The target was the addiction module toxin RelE from unclassified Candidatus Omnitrophota.

Target sequence: MYNLEISPSAFKYLEQLTKKHKNVADRIAYSLDRLRTEPLMGKKLMGELKGLRSLRVGDYRVIYCVVARKILIQVIKIGHRREIYT

Starting nanobody sequence: EVQLVESGGGLVQPGGSLRLSCAASGRIDSNDVLAWFRQAPGQEREFVAGIEWFNPDGLYADSVRGRFTNSRDNSKNTLYLQMNSLRAEDTAVYYCAAIADDDDDDDDDDLFKVYWGQGTLVTVSS

Every structure and binding outcome described here was computed, not measured.

## Mutant 1: N31K/E52Y/G58D

The N31K/E52Y/G58D mutant seemed, in prediction, to bind about as strongly as the starting design, which remained the running best. Binder Lys31 kept the backbone hydrogen bond to target Lys77 and added a salt bridge to target Glu83, while binder Asp101 paired with that lysine. Binder residues 52 and 59, however, lost their packing against target Ser9 and Pro8, respectively, perhaps cancelling the gains.

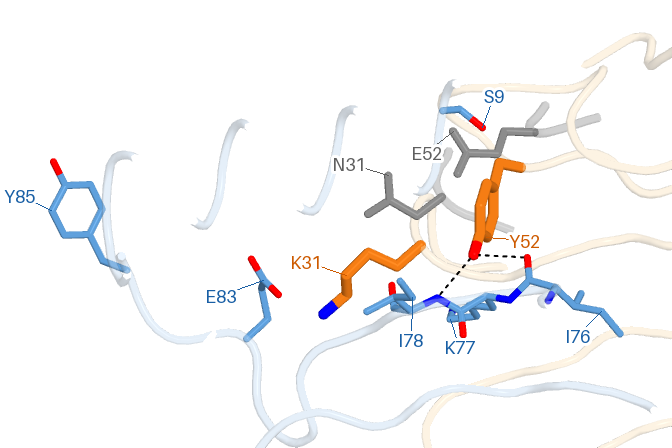
N31K and E52Y, with old side chains in gray, new ones in orange, and target residues including Ser9, Lys77 and Glu83 in blue. Here and below, any dashes link polar atoms that lie close in one sampled model; some don't hold up in repeat predictions, and the text doesn't count them.

## Mutant 2: N31T/L59V/D101G

With N31T/L59V/D101G introduced, binding was expected to weaken. Binder Leu59 had rested against target Ser7 and Pro8, which a shorter valine might reach less well, but no reliable pose emerged to test this idea.

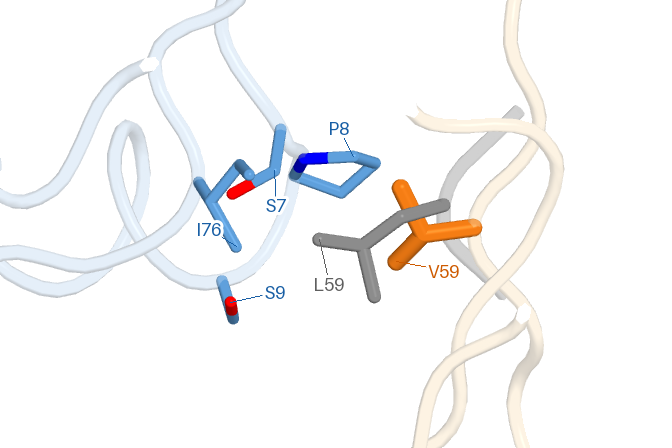
L59V beside target Ser7, Pro8 and Ser9.

## Mutant 3: P56G/I99G/F112Q

According to the model, P56G/I99G/F112Q likely diminished binding greatly. Binder Phe112 had lain against target Arg61, Ile63 and Lys77, and the mutant could not be placed with confidence. Lost nonpolar bulk and the flexibility of two new glycines may both have contributed.

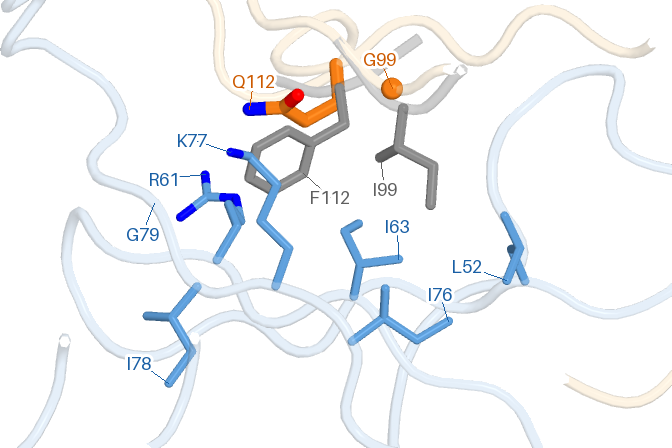
F112Q and I99G, overlaid on the earlier pose, near target Leu52, Arg61, Ile63 and Lys77.

## Mutant 4: N31G/V33L/K113E

N31G/V33L/K113E left the predicted stability of the complex about unchanged. Binder Gly31 still bonded to target Lys77, as a backbone interaction allows. Binder Leu33 lost valine's contact with that lysine, while binder Glu52 gained a hydrogen bond to target Ser9.

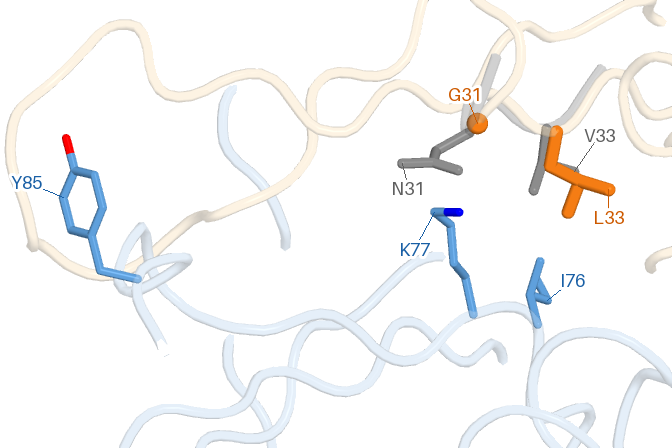
N31G and V33L beside target Ile76 and Lys77.

## Mutant 5: I99L

The I99L mutant appeared in the model to bind less strongly than the running best. Binder Ile99 had only grazed target Leu52, Ile76 and Lys77, and the mutant's pose was uncertain, so the contacts did not explain the loss.

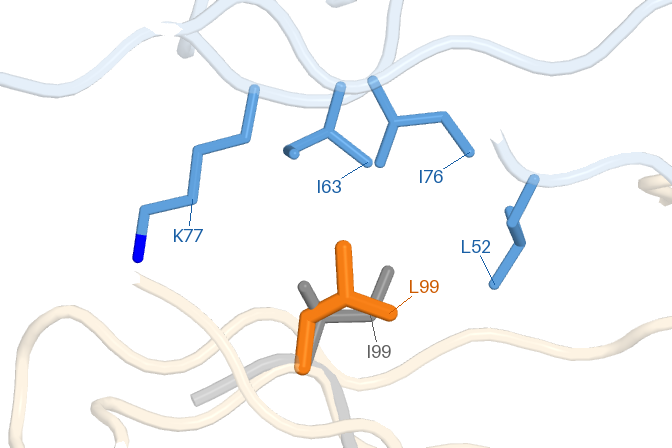
I99L near target Leu52, Ile63, Ile76 and Lys77.

## Mutant 6: N31W/G58F/D110E

On introducing N31W/G58F/D110E, predicted binding stayed about the same. Binder Trp31 retained the backbone bond to target Lys77, binder Phe58 merely brushed target Pro8, and binder Glu110 lay at the fringe of target Leu45 and Arg61. The added aromatic bulk apparently found little to cover.

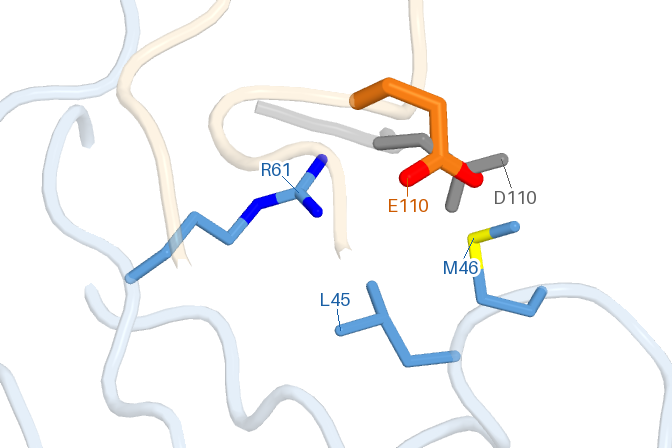
D110E near target Leu45, Met46 and Arg61.

## Mutant 7: L59D/L111D/F112Q

By the model's account, L59D/L111D/F112Q likely enhanced binding, and this mutant became the running best. Binder Asp59 preserved leucine's contacts with target Ser7 and Pro8 and added hydrogen bonds to the backbone and side chain of target Ser9. A carboxylate suits such a site near the start of a helix, where backbone amides often lack partners.

Binder Asp111 gave up leucine's packing against target Arg61 and Arg81, and binder Gln112 kept only target Ile63. Asp59 was thus a plausible source of the gain, although it was not tested alone.

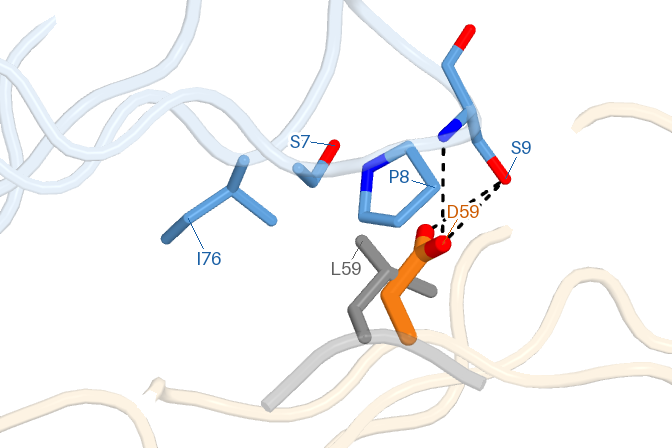
L59D beside target Ser7, Pro8 and Ser9.

## Mutant 8: V33K/D109W/V114G

The computed outcome of V33K/D109W/V114G was a greatly destabilized complex. No dependable pose was found, but the mutations removed the acid that had linked binder position 109 to target Arg56 and Arg81, and the valine that had met target Leu45 and Leu52. They also put a positive charge at a position formerly touching target Lys77. Any of these could have hurt.

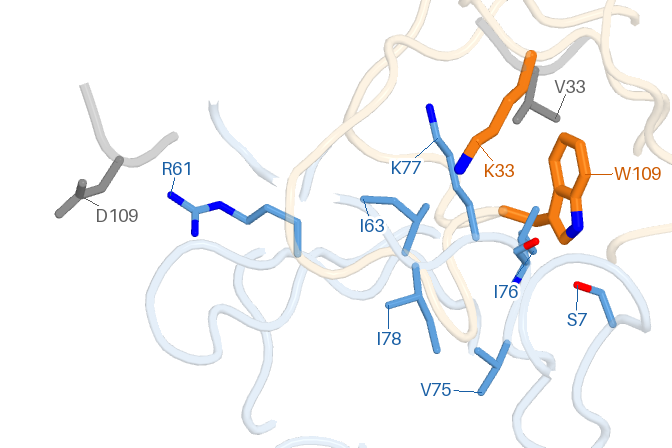
D109W and V33K, overlaid on the earlier pose, with target Arg61, Ile76 and Lys77.

## Mutant 9: D59L/D111G/V114N

The D59L/D111G/V114N mutant was predicted to bind far less strongly than the running best. Its placement was unreliable, but leucine could not reproduce binder Asp59's side-chain bonding to target Ser9. Polar asparagine was probably also a poor substitute for binder Val114 against target Leu45 and Leu52.

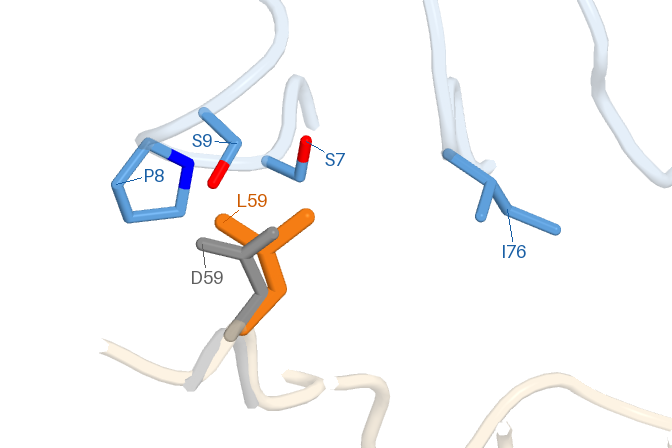
D59L, overlaid on the earlier pose, beside target Ser7, Pro8 and Ser9.

## Mutant 10: N31G/D59L/Q112F

With N31G/D59L/Q112F in the binder, modelled binding weakened. Binder Phe112 reached beyond target Ile63 to Arg61, Lys77 and Gly79, but binder Leu59 touched only target Ser7. Losing the hydrogen bonds to target Ser9 may have outweighed the broader packing.

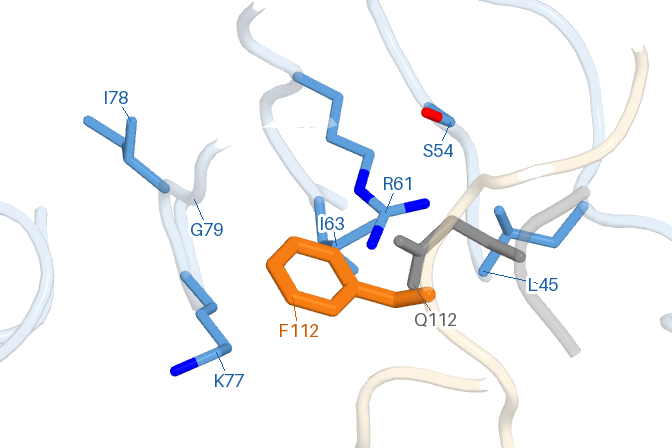
Q112F among target Arg61, Ile63, Lys77 and Gly79.

## Mutant 11: Q112F

The model indicated that Q112F alone likely enhanced binding, and it was carried forward. Where glutamine had met only target Ile63, the ring also covered target Arg61, Lys77 and Gly79, plausibly exploiting the long hydrocarbon stems of the basic residues. Binder Glu52 and Asp111 gained salt bridges to target Lys77 and Arg61, respectively, though binder Asp109 lost its bridge to target Arg81.

Mutant 7 had therefore apparently improved despite its glutamine. Mutant 10 differed from this design only by N31G/D59L, and since Gly31 had been tolerated earlier, the comparison pointed to the value of binder Asp59.

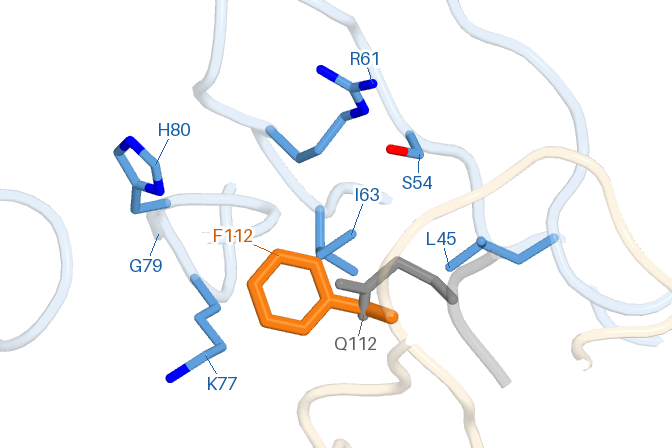
Q112F with target Arg61, Ile63, Lys77 and Gly79.

## Mutant 12: D59Q/D108V/D109L

D59Q/D108V/D109L strongly destabilized the predicted complex. Binder Gln59 stayed against target Ser7 and Pro8 but made no hydrogen bonds to Ser9, suggesting that polarity alone was insufficient. The salt bridge from binder Glu52 to target Lys77 also vanished, and removing two loop acids near a basic surface may have added to the cost.

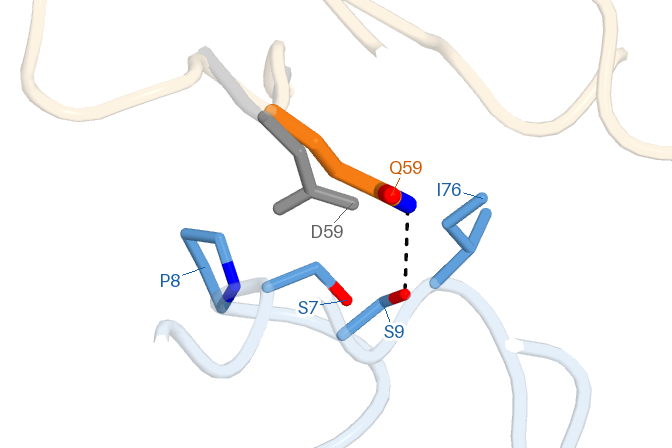
D59Q beside target Ser7, Pro8 and Ser9.

## Mutant 13: D110E

The D110E mutant seemed, as modelled, to bind about as strongly as the running best, and was not retained. Binder Asp110 had lacked a steady partner, whereas Glu110 formed a backbone hydrogen bond to target Arg61. Binder Phe112 meanwhile lost contact with target Gly79, possibly offsetting that bond.

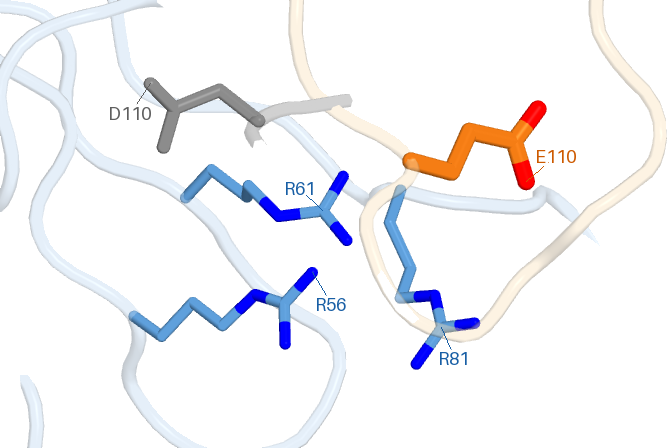
D110E near target Arg56, Arg61 and Arg81, with the old binder overlaid on the new pose.

## Mutant 14: V33Y/D106E/D110Y

Once V33Y/D106E/D110Y was introduced, predicted binding improved, and all three mutations were kept. Binder Tyr33 extended valine's contact with target Lys77 to Ile76. Binder Tyr110 made a backbone hydrogen bond to target Arg61, as glutamate had, but also lay against target Arg61 and Arg81. Aromatic rings pair well with flat, cationic guanidinium groups. Binder residue 106 had no lasting contact before or after, so the tyrosines were the likelier contributors, though their shares could not be separated.

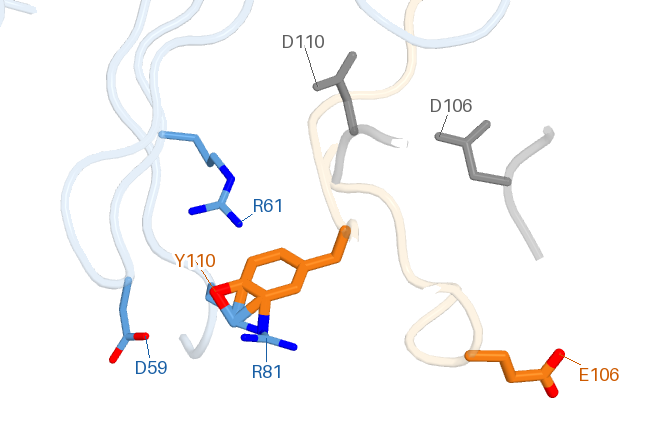
D110Y and D106E with target Asp59, Arg61 and Arg81, the old binder overlaid on the new pose.

## Mutant 15: S30G/F54I/D59L

Judging by the model, S30G/F54I/D59L likely diminished binding sharply. Binder positions 30 and 54 had no steady target contact in either form, while Leu59 kept its packing against target Ser7 and Pro8 but forfeited the bonds to Ser9. Binder Tyr33 also slipped off target Lys77. This again implicated binder Asp59, without excluding effects on loop shape.

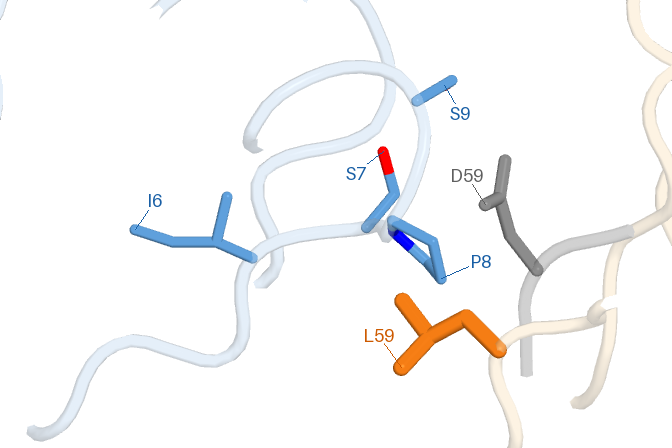
D59L beside target Ile6, Ser7, Pro8 and Ser9.

## Mutant 16: D101S/F112I/V114Y

The predicted result of D101S/F112I/V114Y was a less stable complex. Binder Ile112 touched target Leu45 and Arg61 but abandoned the ring's contacts with target Val62, Ile63, Lys77 and Gly79. Binder Tyr114 left target Leu52 for Leu45 and Met46, and its new hydrogen bond to the Met46 backbone apparently did not compensate.

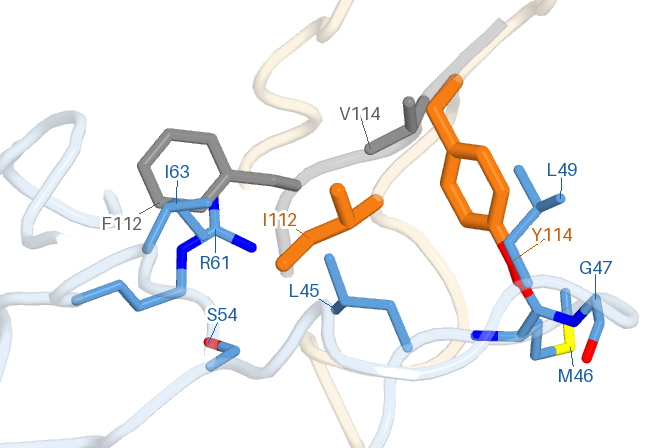
F112I and V114Y among target Leu45, Met46, Arg61 and Ile63.

## Mutant 17: I99Y

The I99Y mutant appeared, by computation, to bind far less strongly than the running best. Binder Tyr99 kept isoleucine's contact with target Ile63 and added Leu52, while binder Arg45 came near the like-charged target Lys50. These changes hardly explained so large a loss. Since leucine had also fared worse, isoleucine's β-branched shape may have supported the binder's long CDR3 loop.

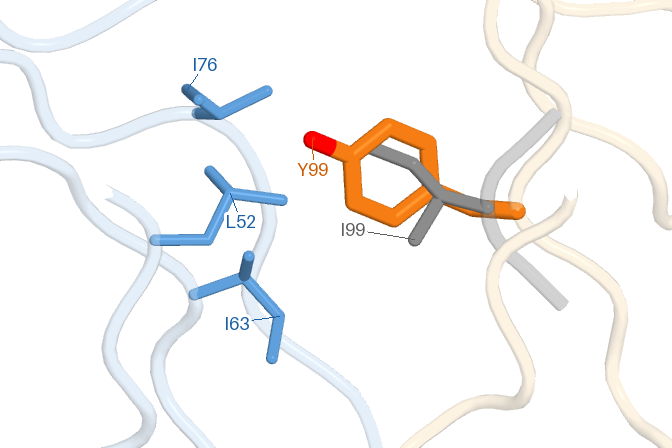
I99Y beside target Leu52, Ile63 and Ile76.

## The resulting design

Mutant 14 was the best overall. It carried V33Y/L59D/D106E/D110Y/L111D relative to the start and was predicted to bind far better, with a confidently modelled interface.

Final sequence: EVQLVESGGGLVQPGGSLRLSCAASGRIDSNDYLAWFRQAPGQEREFVAGIEWFNPDGDYADSVRGRFTNSRDNSKNTLYLQMNSLRAEDTAVYYCAAIADDDDDEDDDYDFKVYWGQGTLVTVSS

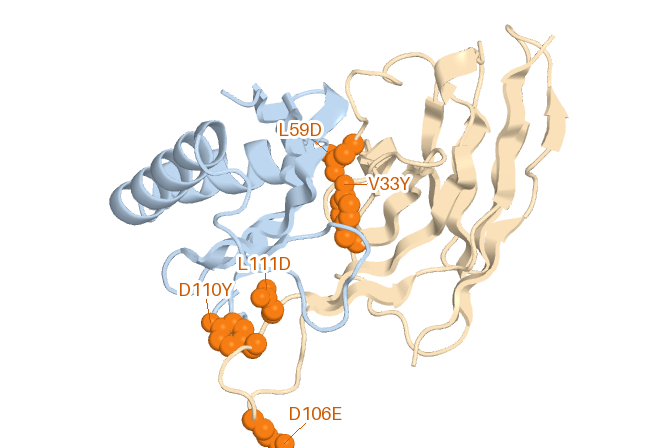
The final complex, with the target in pale blue, the binder in pale orange and side chains that differ from the start as orange spheres.

The modelled interface rested partly on framework residues that were never varied. Binder Phe37, Phe47 and Trp116 together covered target Leu52 and Ile76, while binder Glu44 and Glu46 supplied negative charge opposite target Arg69 and Lys70.

On that base, the predictions favored aspartate at binder position 59 to hydrogen-bond with target Ser9, phenylalanine at 112 to span the surface around target Ile63, and isoleucine at 99. Less directly, they favored tyrosines at binder positions 33 and 110 against basic target side chains, acids at 109 and 111, and valine at 114 against target Leu52. Binder position 31, which bonded through its backbone, accepted very different side chains. The changes to avoid were leucine or tyrosine at binder position 99, loss of the ring at 112, and replacement of binder Asp59, which accompanied weaker predicted binding every time.